Mutational analysis of a nanobody against a stress-response A/B barrel protein

The target was a stress-response A/B barrel domain-containing protein from Nautiliaceae.

Target sequence: MIKHVVIFKTQKNAPLNEFKKRIEDLKIYIKEIKSIEVGIDIRFDKNPSDFCVITKVENIKDLEIYATHPKHLEVIEFIKPYIKERCVVDYEK

Starting nanobody, numbered sequentially along the chain: QVQLVESGGGSAQPGGSLRLSCAVSGSGFYYVTMGWFRQAPGKQRELVARIIVADGEINYADSVKGRFTISRDNGWNTVYLQSNSLKPEDSAVYYCNVKAYDERTLDVDDYWGQGTQVTVSS

Structure prediction before any mutation:
């Protein structure tokens, strides 16, 4: 199993709850997603990130299918104008 | 940067065949689709054939269905167009196309080769 963890910083006006809904709904369309969760920051530390996406897939091939899936790319197009920074870690679990 | 280099164009007689190749290079991208477009003088560029990388689904223009076959190597370093039963109306500049996703910038862009001429005599 692969955990794909992405952390984003956004513009202040980003509609984070809409991001959460659209991203988590990808599980409906993309069978390779074993689990997907969006976390929205609640602590507001010094220079925090704004939200994260945690996606579990079977293997690297399924990660590539997820990444290039038309439904995923639609969501990416929606969020992109709001994104300032992106960090990622992929690890085996 | 994704770079595309076409080869295999040239002249053919009606009913003949040509095999087009496109060498694909670049790093840091997920490939979304790979395919071929063509453009005849005075006409808009049109899709000929496309492979969706994730699932291998292939789309052909109706005008080439049953005559042309798109394929690729296992590593997606080369995409091919086998063009059989050629007709004068297949004469055009053929362009290799790759749609690629850069996960770091969140960009999805189309990349194009310089084109290779196919000429089918009448």
């Amino acid at each position: 199993m692969i955990k794909h963890v992405v952390i984003f910083k956004t513009q202040k006006n980003a509609p984070l709850n809409e991001f959460k809904k659209r991203i988590e709904d990808l599980k409906i369309y993309i069978k390779e997603i074993k689990s997907i969760e969006v976390g929205i920051d609640i602590r507001f530390d010094k220079n925090p990130s704004d939200f994260c996406v945690i996606t579990k897939v079977e293997n690297i091939k399924d990660l590539e299918i997820y990444a290039t899936h038309p439904k995923h790319l639609e969501v990416i197009e929606f969020i992109k104008p709001y994104i300032k920074e992106r960090c990622v870690v992929d690890y085996e679990k | 940067q994704v770079q595309l280099v076409e080869s295999g164009g040239g002249s053919a007689q009606p009913g003949g065949s040509l095999r087009l190749s496109c060498a694909v290079s670049g790093s840091g991208f997920y490939y979304v689709t790979m395919g071929w477009f063509r453009q005849a003088p005075g006409k808009q560029r049109e899709l000929v054939a496309r492979i969706i990388v994730a699932d291998g689904e292939i789309n052909y223009a109706d005008s080439v269905k049953g005559r042309f076959t798109i394929s690729r190597d296992n590593g997606w370093n080369t995409v091919y167009l086998q063009s059989n039963s050629l007709k004068p109306e297949d004469s055009a500049v053929y362009y290799c196309n790759v749609k690629a996703y850069d996960e770091r910038t969140l960009d999805v862009d189309d990349y194009w080769g310089q084109g290779t001429q196919v000429t089918v005599s009448s």

All structures and binding outcomes described here were computed, and none came from an experiment.

The first variant combined Y31H in CDR1 with A54Y in CDR2. Binder Y31 had only grazed target T68, and A54 had packed against target I65. Predicted binding was stronger, and the variant became the baseline. H31 remained marginal, while Y54 lay against target H69 and P70, where a loop meets a helix. Binder V32 lost its packing on target T68, and binder E103 its hydrogen bond to target H4. An aromatic ring suits histidine and proline surfaces and plausibly outweighed these losses, although neither mutation was tested alone.

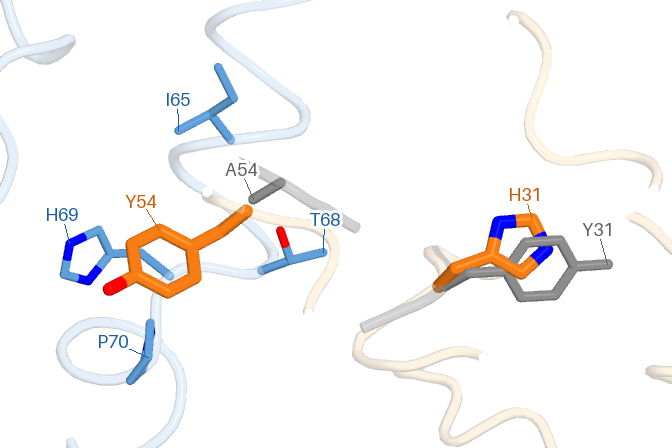
A54Y and Y31H near target I65, T68, H69 and P70, with old side chains in gray, new ones in orange and target residues in blue. In every panel, a dashed line is a polar contact in that particular model; the text counts only contacts that most of the models share.

Y54D was paired with T105Y in CDR3. Binder Y54 had covered target H69 and P70, whereas T105 had scarcely reached target K80. Predicted binding was far weaker, and the baseline was kept. The nanobody could not be placed reliably on the target. Replacing a packing ring with a small charged group may have been responsible, but so may the added bulk at position 105.

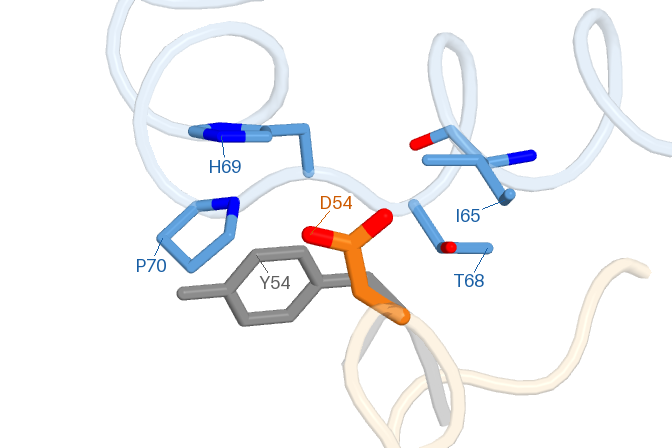
Y54D laid onto the earlier design's pose, beside target I65, T68, H69 and P70.

Y30P and Y101F altered two binder tyrosines that rested on target helices, Y30 on E64, A67 and T68, and Y101 on H72, L73 and I76. This variant had weaker predicted binding and was set aside. P30 retained target E64 and T68 but not A67, while F101 contacted A67, L73 and I76. Binder V32 and V108 gained packing on target T68 and L73, respectively. Proline offers less surface and restricts the backbone, which may explain the decline, though loss of the Y101 hydroxyl could also have contributed.

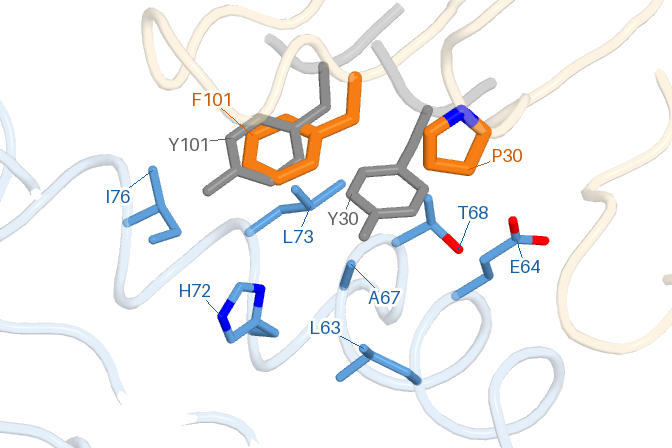
Y101F and Y30P with target L63, E64, A67, T68, H72, L73 and I76.

Y30F, H31R and Y54S were introduced together. In the baseline, Y30 packed on target E64, A67 and T68, H31 brushed T68, and Y54 packed on H69 and P70. Predicted binding weakened, so none was retained. F30 and R31 reproduced the contacts of the residues they replaced, but S54 made only glancing contact with target I65 and T68. The missing ring at position 54 was the likeliest cause.

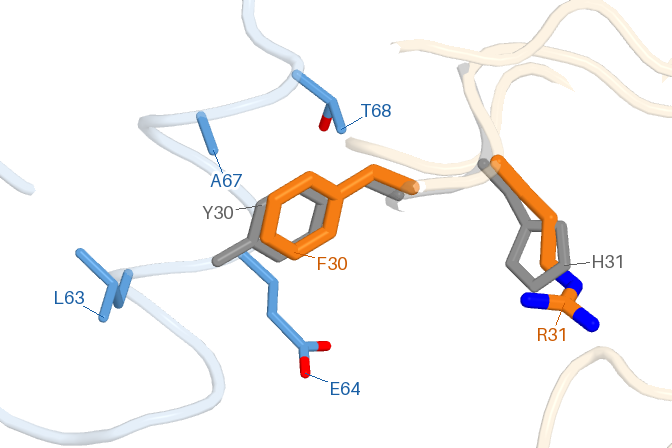
Y30F and H31R beside target L63, E64, A67 and T68.

Another variant carried Y54A and L106M. Binder Y54 had rested on target H69 and P70, and L106, in CDR3, on I76, K80 and I83. The result was weaker predicted binding, leaving the baseline in place. M106 reached additionally to target F8, I79 and R86, whereas A54 barely met I65, T68 and H69. Any benefit from the longer methionine was apparently too small to offset the loss of tyrosine packing.

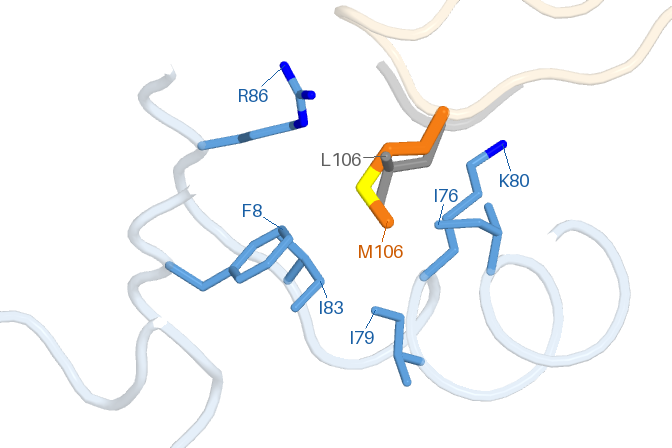
L106M among target F8, I76, I79, K80, I83 and R86.

E103Y and L106V both lay in CDR3. Binder E103 had packed against R86 on a target strand, forming a salt bridge and a backbone hydrogen bond with it, while L106 had contacted target I76, K80 and I83. Predicted binding fell sharply, and the pair was rejected. No dependable pose emerged. Tyrosine cannot supply the negative charge that complements arginine, and valine has a shorter reach than leucine, so either change could have loosened the loop's hold.

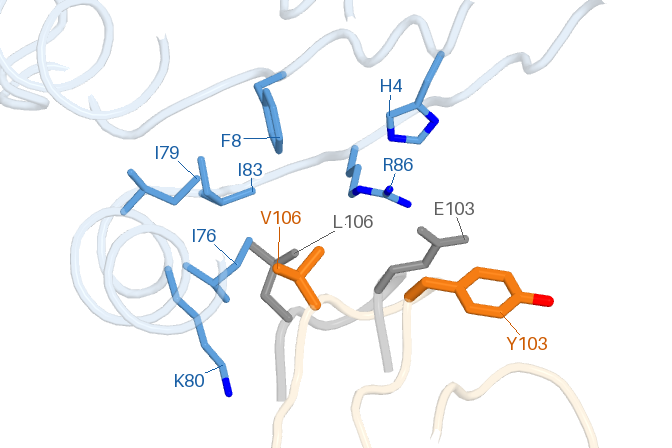
L106V and E103Y with target H4, F8, I76, I79, K80, I83 and R86.

Y30F was then combined with D55S in CDR2. Binder Y30 had packed on target E64, A67 and T68, and D55 had no persistent target contact. With stronger predicted binding, this variant became the baseline. F30 kept the same partners and S55 stayed off the target, but binder V32 regained target T68 and Y54 added target I65. The hydroxyl at position 30 thus seemed dispensable. Its removal, or the loss of a charge next to Y54, may have let the loops settle more closely.

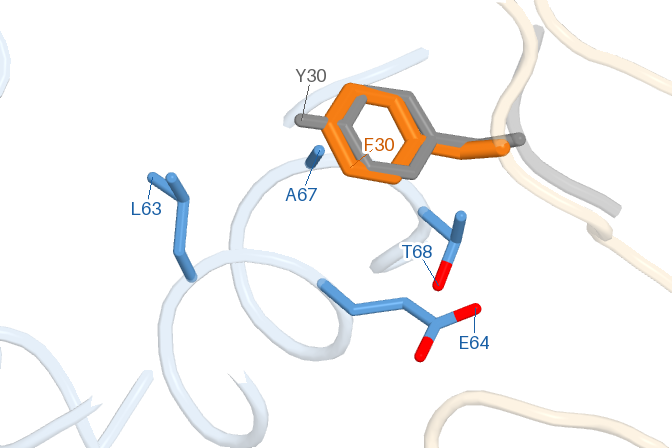
Y30F against target L63, E64, A67 and T68.

H31R and M34L in CDR1 were tested with Y54S. Binder H31 had lightly touched target E64 and T68, M34 had no steady contact, and Y54 had packed on I65, H69 and P70. Binding was predicted to be weaker, and the baseline stood. R31 grazed only target T68, L34 made no lasting contact, and S54 merely skimmed the former tyrosine site. Serine again appeared too small for this surface, although H31R accompanied it both times and could have shared the cost.

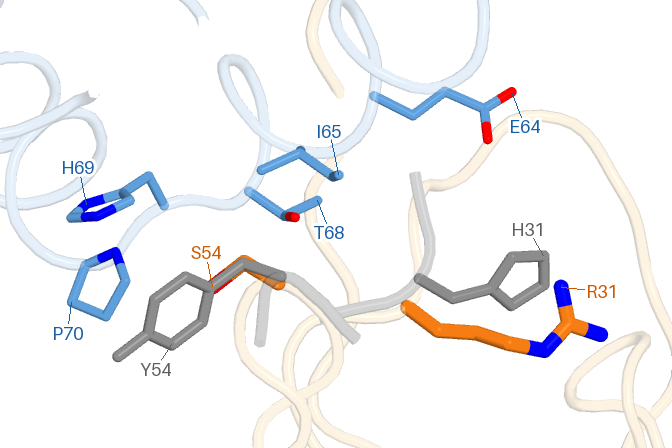
Y54S and H31R near target E64, I65, T68, H69 and P70.

F30Y and Y54R changed the binder rings that lay on target E64, A67 and T68 and on I65, H69 and P70, respectively. Predicted binding was much weaker, and both were discarded. R54 packed on target E64 and I65 and formed a salt bridge with E64, but it left H69 and P70, and Y30 had no stable contact. Because tyrosine had packed well at position 30 earlier, the arginine was the more probable cause. Its new charge pair may have come at the expense of both aromatic contacts.

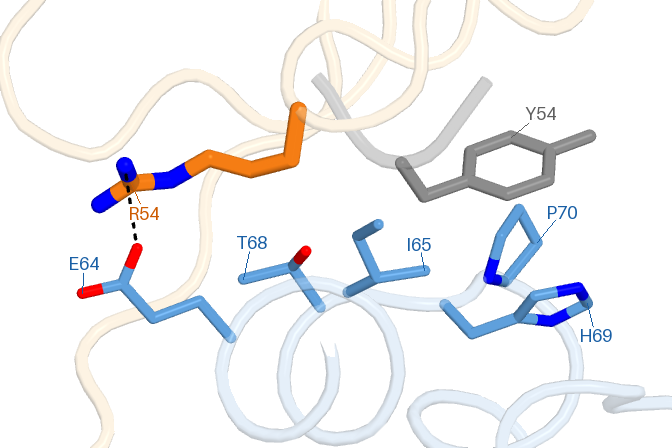
Y54R with target E64, I65, T68, H69 and P70.

V32L in CDR1 was paired with L106Q. Binder V32 had packed on target T68 and L73, and L106 on I76, K80 and I83. A large drop in predicted binding followed, and the baseline was unchanged. L32 kept both partners. Q106 contacted target I76, K80 and R86 and made a backbone hydrogen bond to K80, but lost I83. Elsewhere, binder Y54 exchanged target I65 for T68, binder Y101 lost target L73, and binder R72 gained a salt bridge to target E64. A polar amide probably suited the isoleucine-rich site poorly, and the larger residue at position 32 may have displaced its neighbors.

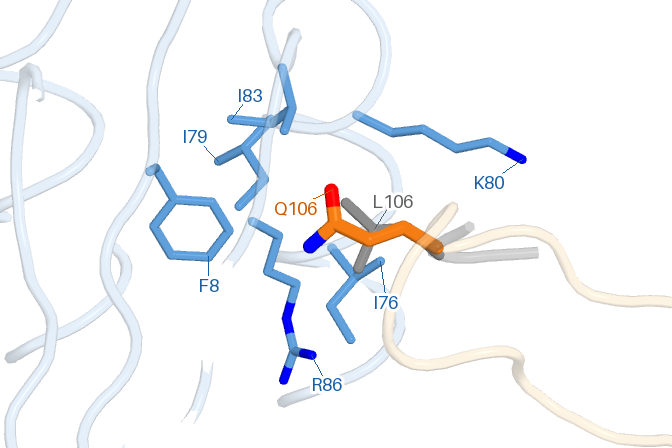
L106Q among target F8, I76, I79, K80, I83 and R86.

V32F and L106Y placed aromatic residues at the same two binder positions, where valine had contacted target T68 and L73 and leucine had contacted I76, K80 and I83. This variant bound far more weakly in the prediction and was dropped. Its position on the target was unresolved. One or both sites may have lacked room for a rigid ring.

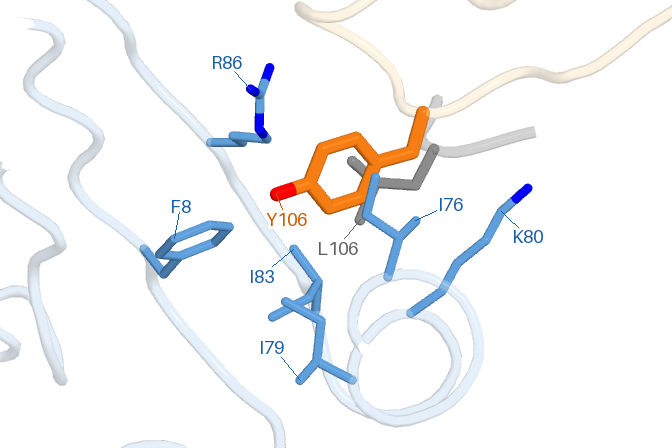
L106Y with target F8, I76, I79, K80, I83 and R86.

M34L, L106M and D107N were made together. Binder M34 had no steady target contact, L106 had packed on target I76, K80 and I83, and D107 had formed a salt bridge with K80. Predicted binding strengthened, and all three entered the baseline. L34 stayed off the target, M106 added target I79 to the leucine's contacts, and N107 hydrogen-bonded to K80. Binder F30 and V108 also gained packing on target L63 and L73, respectively, and H31 gained a backbone hydrogen bond to target E64. Flexible, nonpolar methionine plausibly filled its site better, now with Y54 intact, although the three contributions could not be separated.

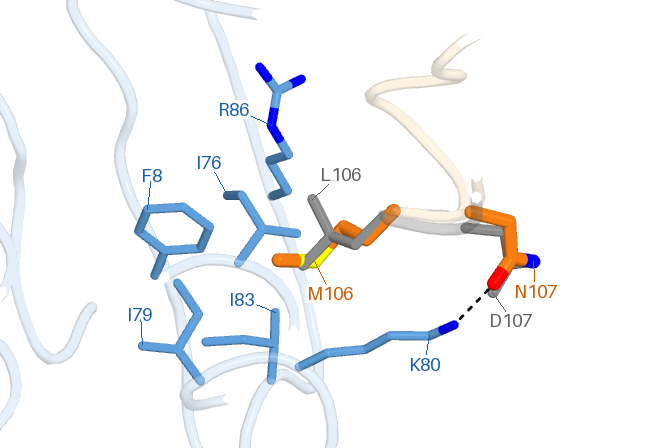
L106M and D107N beside target F8, I76, I79, K80, I83 and R86.

K99L, D109Y and D110S replaced three charged CDR3 residues, none in sustained contact with the target. Predicted binding was essentially unchanged, and the baseline was retained. The new side chains made no steady contacts either, and binder V108 lost its packing on target L73. These positions probably lay too far from the target for their chemistry to matter much.

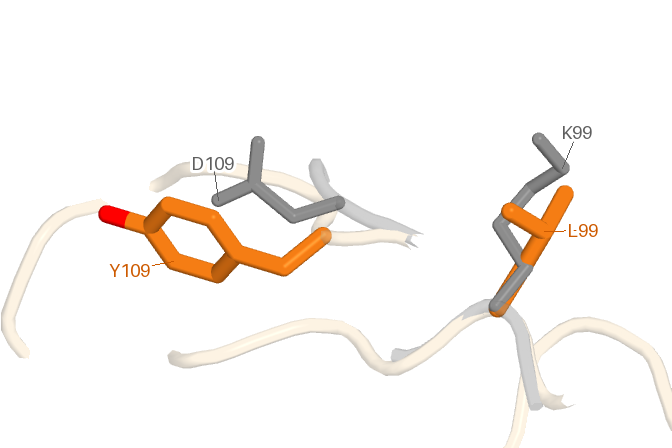
K99L and D109Y, with no target residue close enough to be drawn.

T33S in CDR1 was combined with D110S, again at binder positions without stable target contacts. The variant was about level with the baseline in predicted binding and was not adopted. Neither serine engaged the target, consistent with modest changes outside the interface.

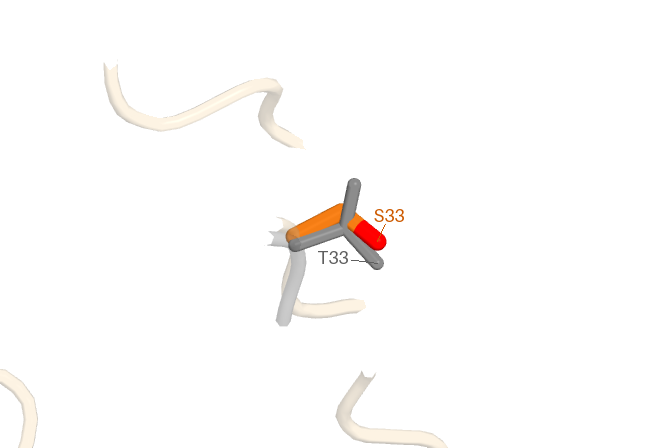
T33S, with no target residue near enough to be shown.

F30K, V32Y and V53N altered three nonpolar binder residues facing one target helix. F30 had packed on target L63, E64, A67 and T68, V32 on T68, and V53, in CDR2, on E64. Predicted binding was far weaker, so the baseline remained. No reliable complex was obtained. Although lysine could in principle pair with target E64, losing the phenyl ring, enlarging position 32 and making position 53 polar probably disrupted too much packing.

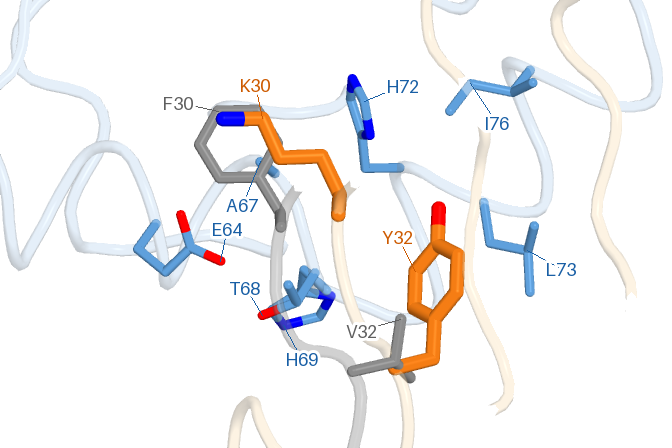
F30K and V32Y with target E64, A67, T68, H69, H72, L73 and I76.

F30N, Y54L and E103P spanned all three CDRs. Binder F30 had covered target L63, E64, A67 and T68, Y54 had lain on H69 and P70, and E103 had formed a salt bridge with R86. Predicted binding weakened greatly, and the variant was rejected. The pose shifted, with N30 off the target, L54 on target E64 and I65, and P103 barely reaching R86. Binder T33, R50 and I52 moved onto target P70, while H31 and V53 lost their hydrogen bonds and packing, respectively, with target E64. Removing two rings and a charge pair at once likely left too little to maintain the original orientation.

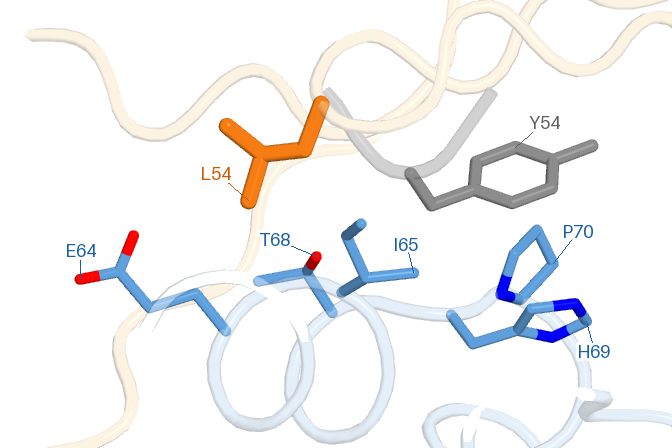
Y54L near target E64, I65, T68, H69 and P70.

I52T in CDR2 was paired with D110S, and neither original binder residue had a steady target contact. No appreciable change in predicted binding resulted, and the baseline was kept. T52 and S110 also stayed clear of the target, which probably explained their lack of effect.

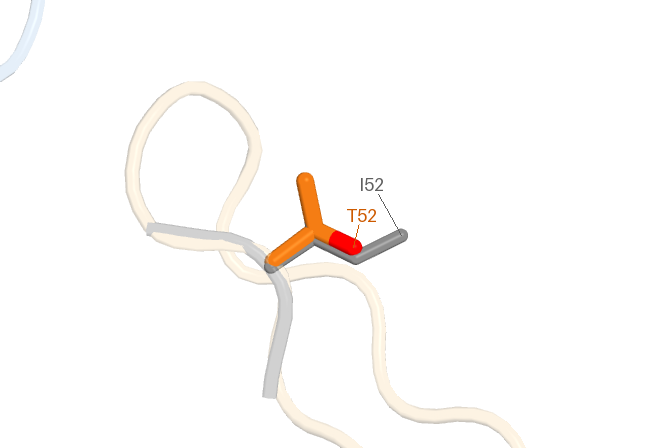
I52T, with no target residue within drawing range.

The best design overall carried Y30F, Y31H, M34L, A54Y, D55S, L106M and D107N. Its interface was modelled with confidence, and its predicted binding was far stronger than that of the starting nanobody.

Final sequence: QVQLVESGGGSAQPGGSLRLSCAVSGSGFFHVTLGWFRQAPGKQRELVARIIVYSGEINYADSVKGRFTISRDNGWNTVYLQSNSLKPEDSAVYYCNVKAYDERTMNVDDYWGQGTQVTVSS

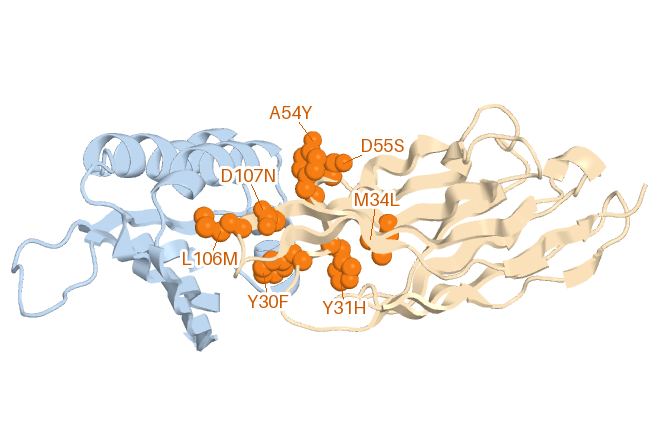
The whole final complex, with the target in pale blue, the binder in pale orange and side chains that differ from the start as orange spheres.

Overall, the predictions favored aromatic and other nonpolar packing along the target's helices, supported by a few polar contacts. Binder position 54 gave the most consistent pattern, with tyrosine on target H69 and P70. Every variant that replaced it with alanine, serine, aspartate, arginine or leucine had weaker predicted binding. Position 30 favored a ring, phenylalanine in the best design, against target L63, E64, A67 and T68. Nearby, binder H31 hydrogen-bonded to target E64, V53 packed on the same residue, and a compact V32 rested on target T68.

In CDR3, the favored arrangement placed binder Y101 on target A67, L73 and I76, V108 on L73, and a flexible nonpolar methionine at position 106 among I76, I79, K80 and I83. Binder E103 paired with target R86, whereas a neutral hydrogen-bonding asparagine at position 107 sufficed for target K80. Changes at binder positions 33, 52, 99, 109 and 110 made little difference. The predictions argued against removing the rings at 30 and 54, enlarging 32, losing the acid at 103, or placing a shorter, polar or aromatic residue at 106, with the caveat that every variant carried more than one mutation.